Target, an AsnC/Lrp ligand binding domain-containing transcription regulator: MFCALYSVSTAYILINSDLGTDASIIEYLNKTLSEEKDIQFEVHGVYGVYDIIVKLTSENGETLRGIITNKVRKIDHVQSTLTMMVIDEQDKS

Starting binder, a nanobody (VHH): QLQLVESGGGLVQAGGSMRLSCAASRNIDGLSVGWHRQAPGKQRELVAKIFREFPTYADSVKGRFTISRDNTKNTVYLQMNSLKVEDTAVYYCAAYDYSIYEIYWGQGTQVTVSS

This is the structural model for those sequences.
Amino acid sequence: MFCALYSVSTAYILINSDLGTDASIIEYLNKTLSEEKDIQFEVHGVYGVYDIIVKLTSENGETLRGIITNKVRKIDHVQSTLTMMVIDEQDKS
Amino acid sequence: QLQLVESGGGLVQAGGSMRLSCAASRNIDGLSVGWHRQAPGKQRELVAKIFREFPTYADSVKGRFTISRDNTKNTVYLQMNSLKVEDTAVYYCAAYDYSIYEIYWGQGTQVTVSS
């Protein structure tokens, strides 16, 4: 293990929810994601086509996929989600 | 303190069209407004919502339903085209105020689509 490449995986998840449920979903996400190790997150209510945006960052892509599948997509009152993985531009040096 | 009254429901044949209206008792400018529906024995589900000029639709109604609003009349509309028997439900108007986290519901209007 002489050289380890550390890369950060970032995902943005857009959430549509039933009217009036955004506050409870945001509260749930803040609580649940705060309990996850080795991630950073942001959760915001937004105006527009979607209601909530979640940013997840981790050095472990499997951790991100697990959180998205098991914690985000299974929330009550979530109508739909759209997940976007950030394209990483590798260090050229 | 915000009252919503739906109208325009009724019986329609499959493939037909219907327009629902929701009259609000006061200004709905700045609110997110929309429609949910509940079929017998099913959970209430979002149909469509609109905030300002940004509509959102359930996948099951995309391309067939159009939500709109007229803030000068404090009214929300749902134009339903190409209706299917599966669209049969009670349709509820809702308005949500993000600033105070309050949601207001109408009493519902029945839409029945016959084959």

The site spans target residues N16 to A23 and V46 to D51, together with Q79 and S80. It offers the hydrophobic side chains of L19 and Y47, the acidic D22 and D51, and exposed loop backbone. The nanobody meets it mainly through CDR2 and CDR3, while its framework residues H36 and L46 rest on target L19 and Q79, respectively. Numbering is sequential along each chain and follows no antibody scheme.

All structures and effects on binding described here are computed, not measured in a laboratory. Each variant is made from the running best, which is initially the starting binder.

V33M lengthens a CDR1 side chain that only grazes target L19. Carrying V33M, the binder is predicted to attach about as firmly as before. The methionine also just brushes L19, so its extra length seems to add little, and V33 stays.

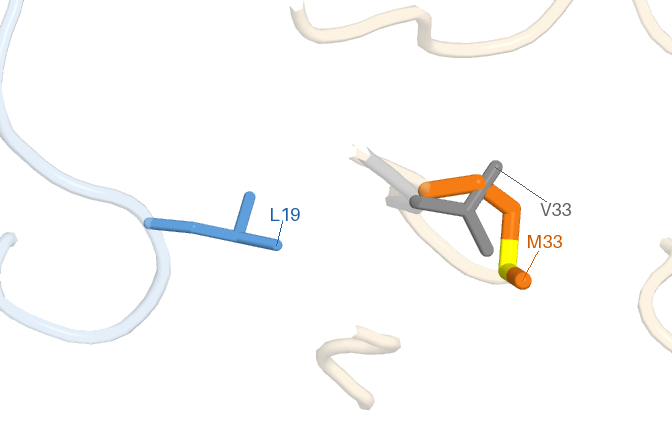
V33M beside target L19, with the old side chain in gray, the new one in orange and the target in blue. The close-ups each come from a single predicted structure, whose polar contacts are dashed; only those that persist from model to model count as bonds in the text.

K49Q replaces a CDR2 lysine that forms a salt bridge with target D51, hydrogen bonds to the backbone of S17 and lies against L19. When K49Q is introduced into the running best, predicted binding is weakened. The variant cannot be placed reliably on the target, so its contacts are unknown. Glutamine can donate hydrogen bonds but has no charge to pair with D51, which may account for the loss.

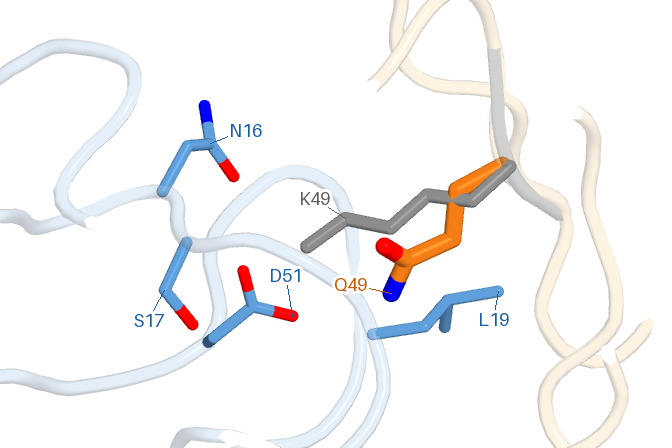
K49Q laid onto the earlier design's pose, with target N16, S17, L19 and D51.

K49W+Y96Q changes the same lysine along with a CDR3 tyrosine that covers target L19, G20 and D22 and hydrogen bonds to D22. If these substitutions were made, binding would be expected to suffer. No dependable binding geometry emerges. The pair removes both a positive charge and a ring that lay over the L19 loop, and the cost cannot be assigned to either substitution alone.

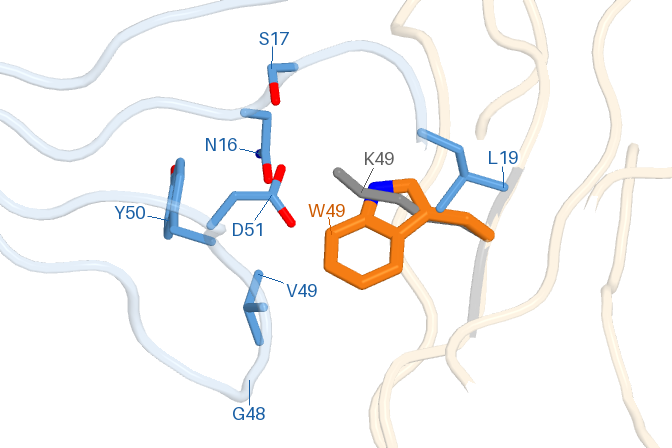
K49W laid onto the earlier design's pose, with target N16, S17, L19 and G48 to D51.

K49R puts a different cation in place of the lysine that touches target S17, L19 and D51. The modelled binding of this variant is weaker than that of the running best. Its position on the target is again uncertain. Charge alone appears insufficient: the compact ammonium group of lysine may fit between S17 and D51 in a way that the broad guanidinium of arginine cannot. The binder keeps K49.

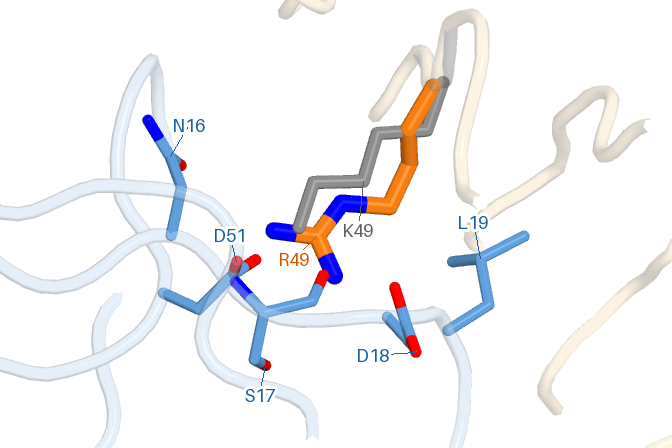
K49R laid onto the earlier design's pose, with target N16 to L19 and D51.

Y98K exchanges a CDR3 tyrosine that leans on target D22 and Y47 for a lysine. Predicted affinity is higher than that of the running best. K98 still lies along Y47, and it adds a salt bridge with D51 and a hydrogen bond to the backbone of V46. Lysine probably suits this spot because its hydrocarbon stem can rest on the ring while its charged tip reaches the acid and the loop backbone. Y98K is carried forward.

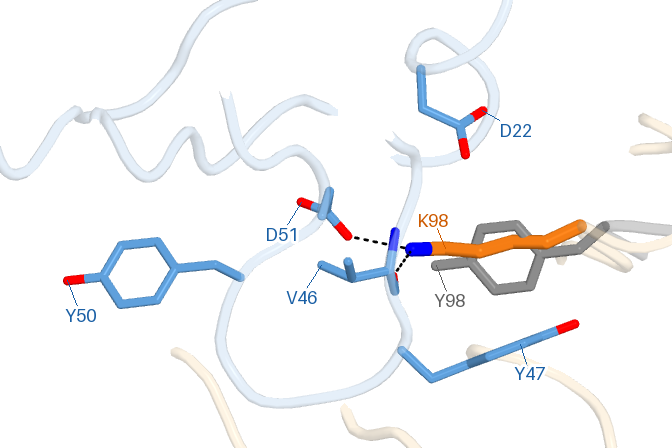
Y98K with target D22, V46, Y47, Y50 and D51.

I103G removes a CDR3 side chain that sits against target L19. With I103G present, the binder's hold is predicted to loosen greatly. Glycine makes no lasting contact with the target. The likely cost is lost hydrophobic cover for L19, perhaps together with a more flexible CDR3.

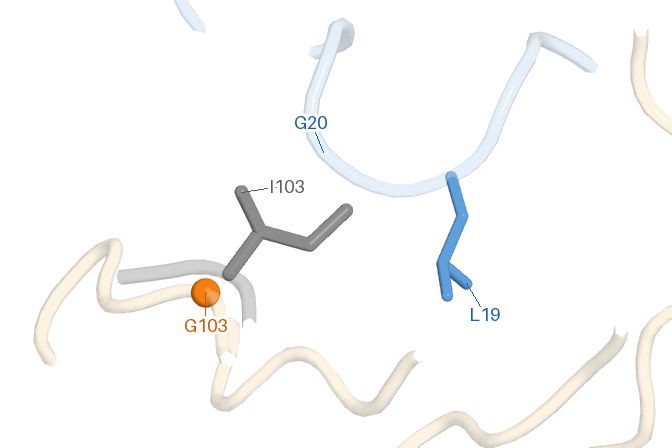
I103G with target L19 and G20.

I103N gives that same neighbor of target L19 a polar side chain of similar size. Carrying I103N, the binder is expected to attach less firmly. N103 only skims L19 and G20, and a salt bridge that appears between binder K98 and target D22 does not make up the difference. An amide is presumably a poor partner for leucine, and I103 stays.

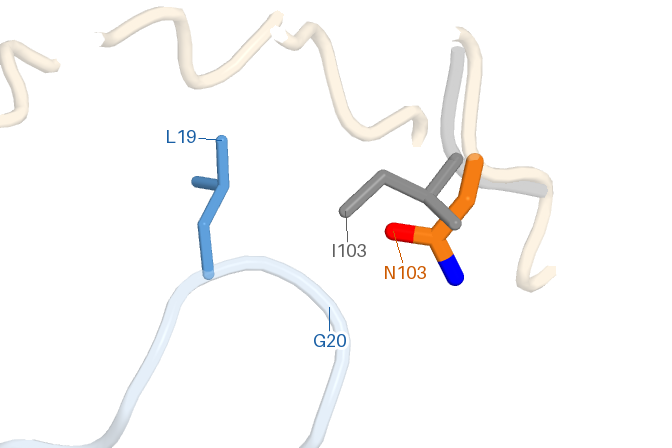
I103N with target L19 and G20.

K98M+Y101V alters two CDR3 residues: the lysine that engages target V46, Y47 and D51, and a tyrosine resting on A23 in the target's helix. When the pair is introduced into the running best, computed binding is much weaker. There is no trustworthy pose from which to read contacts. Methionine has roughly the reach of lysine but cannot form its salt bridge, which is a plausible cause, although the shorter valine may also contribute. Neither is kept.

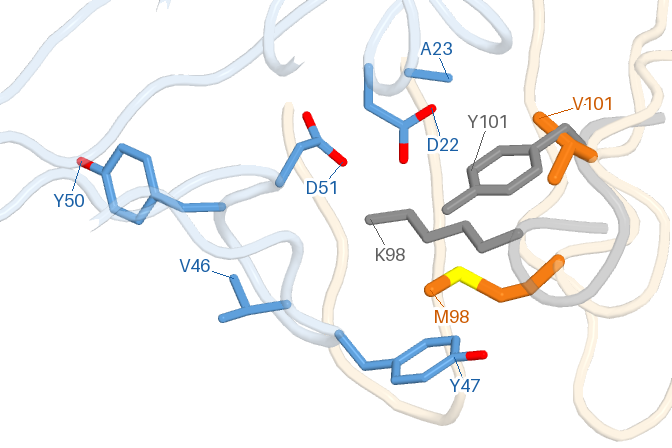
K98M+Y101V laid onto the earlier design's pose, with target D22, A23, V46, Y47, Y50 and D51.

F54Q replaces a CDR2 phenylalanine that lies over target G48 and V49 in the running best. If F54Q were made, predicted binding would be essentially untouched. Glutamine keeps the contact with V49 and gives up the one with G48, suggesting that an aromatic ring is dispensable here. F54 remains.

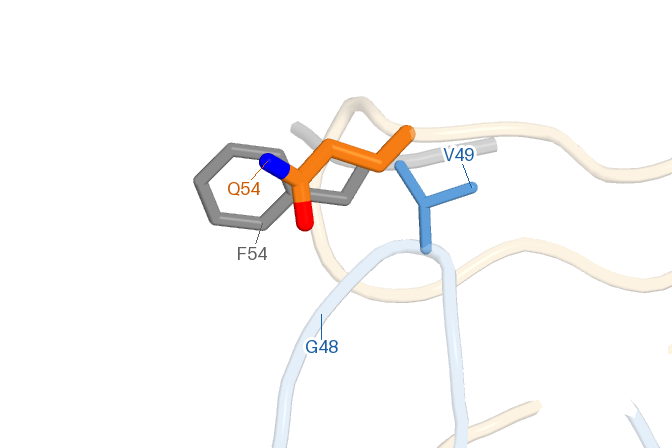
F54Q with target G48 and V49.

I103Y puts a large aromatic residue where isoleucine meets target L19. This variant's modelled binding is far weaker than that of the running best. The binder finds no well-defined placement, possibly because the ring is too bulky for the space. Taken with glycine and asparagine, this suggests that position 103 needs both hydrophobicity and moderate size, and I103 is retained.

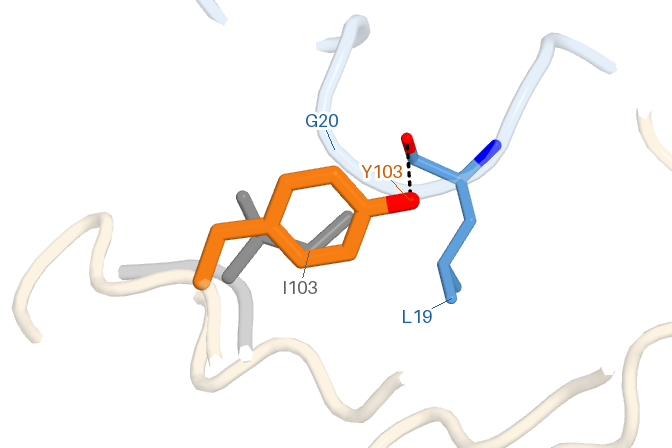
I103Y with target L19 and G20.

T56N changes a CDR2 threonine that touches target N16 and hydrogen bonds to the backbone of V49. Predicted affinity is similar to that of the running best. Asparagine preserves the hydrogen bond but no longer rests on N16, so that contact by itself seems to count for little. The substitution is not adopted.

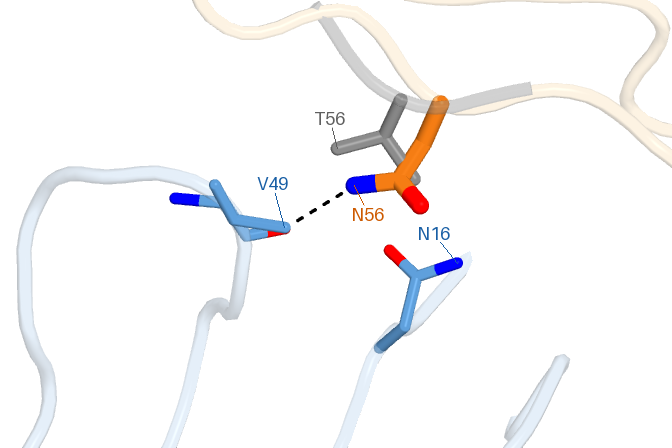
T56N with target N16 and V49.

Y101I swaps the tyrosine on target A23 for a branched aliphatic residue. With Y101I present, the binder's hold is predicted to stay about the same. Isoleucine also sits on A23, and binder K98 gains a salt bridge with target D22. The alanine's methyl group can apparently be covered by either side chain. The running best keeps Y101.

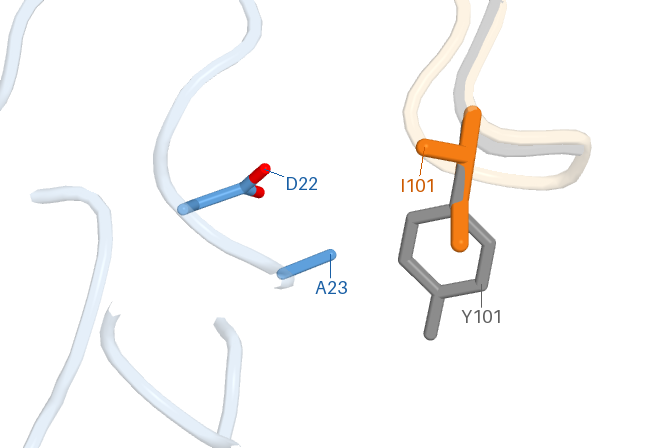
Y101I with target D22 and A23.

T56F places an aromatic ring where threonine contacts target N16 and the V49 backbone. Carrying T56F, the binder is expected to attach with about equal firmness. The ring lies against N16 and Q79, the hydrogen bond to V49 is gone, and binder K98 again pairs with target D22. The new contacts may roughly offset the lost bond, and T56F is set aside.

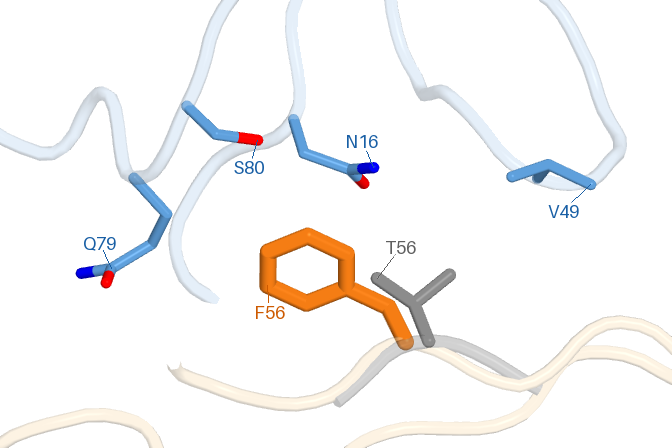
T56F with target N16, V49, Q79 and S80.

F51W+P55T changes two CDR2 residues, a phenylalanine against target Y47 and a proline that scarcely reaches V49. When the pair is introduced into the running best, predicted binding improves. W51 extends over both Y47 and G48, while T55 stays at the fringe of V49. The larger ring may cover the target loop better, or removing proline may let CDR2 settle differently; neither substitution is tested alone. Both are carried forward, joining Y98K.

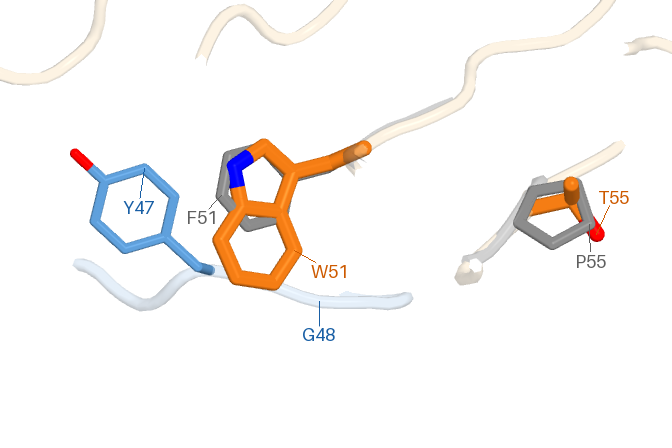
F51W+P55T with target Y47 and G48.

T56I replaces the threonine at target N16 and the V49 backbone with a nonpolar residue that is likewise beta-branched. If T56I were made, binding would be expected to improve. I56 nestles against N16, V49 and Y50. Nearby, binder K49 gains a hydrogen bond to the backbone of target V49, and binder K98 to those of G48 and Y50, while binder F54 leaves G48.

Isoleucine may fit this surface better than asparagine or phenylalanine and so seat the lysines more closely, although those alternatives were tried without F51W+P55T. T56I joins the running best.

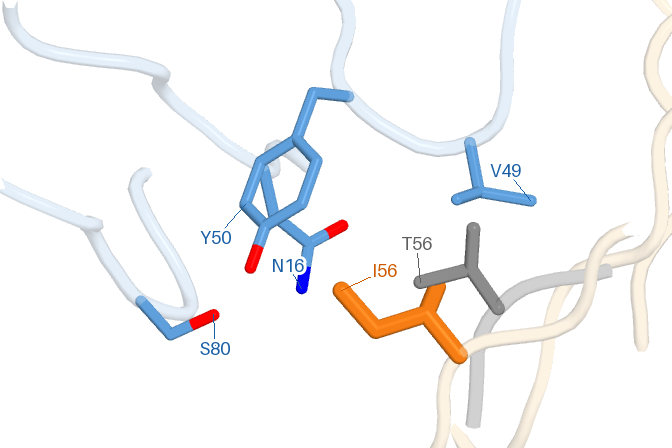
T56I with target N16, V49, Y50 and S80.

Y96M substitutes a flexible chain for the tyrosine that spans target L19, G20 and D22 and hydrogen bonds to D22. The computed binding of this variant is far weaker than that of the running best. Methionine reaches only G20, which binder I103 now touches as well. Tyrosine probably matters because it supplies both a flat face for the loop and a hydroxyl for the acid. Y96 stays.

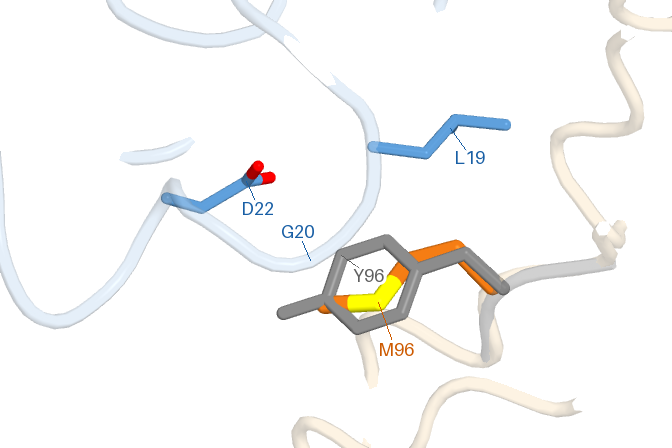
Y96M with target L19, G20 and D22.

K98N shortens and neutralizes the lysine that now pairs with target D51, lies along Y47 and hydrogen bonds to the backbone of V46, G48 and Y50. Predicted affinity is lower than that of the running best. Asparagine retains only the Y47 contact, apparently lacking the reach and charge for the rest, and is not kept.

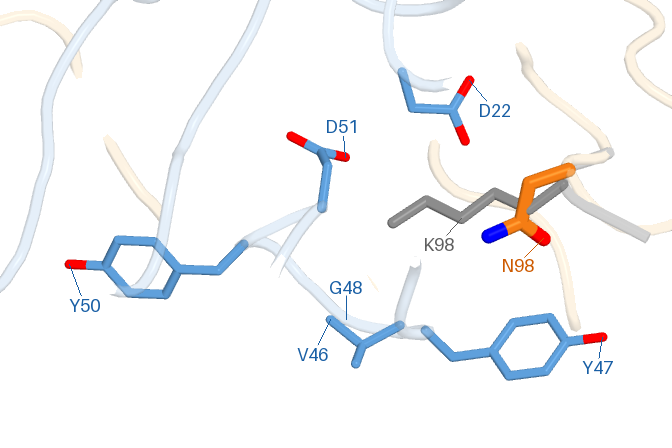
K98N with target D22, V46, Y47, G48, Y50 and D51.

W51F+K98Y restores two starting residues, replacing the tryptophan on target Y47 and G48 and the lysine that engages Y47, D51 and the surrounding backbone. With both present, the binder's hold is predicted to loosen greatly. F51 still covers Y47 and G48. Y98 touches Y47 and hydrogen bonds to D51, but the salt bridge and backbone bonds are lost. The contacts and the earlier single substitutions at position 98 point to the lysine as a likely cause, though W51F may share in the loss. Neither is adopted.

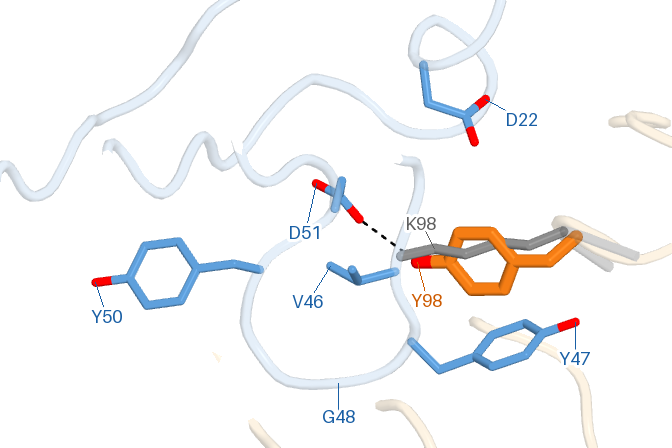
K98Y with target D22, V46, Y47, G48, Y50 and D51.

The best design overall is F51W+P55T+T56I+Y98K. It is predicted to bind far better than the starting nanobody, and its interface is modelled with confidence.

Final binder: QLQLVESGGGLVQAGGSMRLSCAASRNIDGLSVGWHRQAPGKQRELVAKIWREFTIYADSVKGRFTISRDNTKNTVYLQMNSLKVEDTAVYYCAAYDKSIYEIYWGQGTQVTVSS

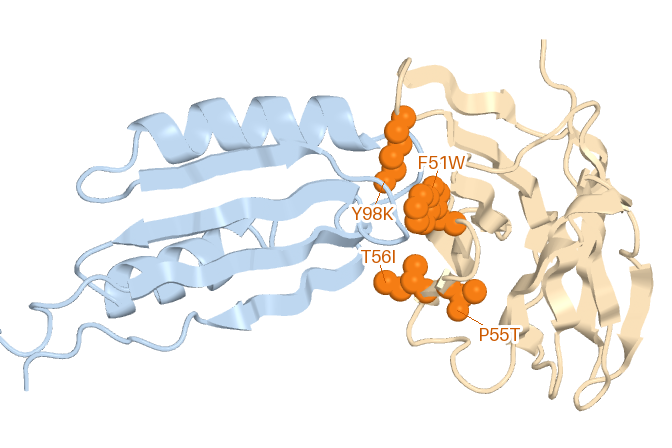
The whole final complex, with the target in pale blue, the binder in pale orange and the side chains that differ from the start as orange spheres.

The predictions favor a binder that brings lysines at positions 49 and 98 to target D51 and the neighboring backbone. Around target L19, they favor a tyrosine at binder position 96, which also bonds to D22, and a medium-sized aliphatic residue, isoleucine, at 103. The target loop from Y47 to Y50 is best covered by isoleucine at 56 and tryptophan at 51, the latter tested only alongside threonine at 55. Binder positions 33, 54 and 101 tolerate the single substitutions tried there, without gain.

The changes to avoid, by the same predictions, are neutralizing either lysine, using arginine at 49, giving up the tyrosine at 96, and making 103 tiny, polar or bulky.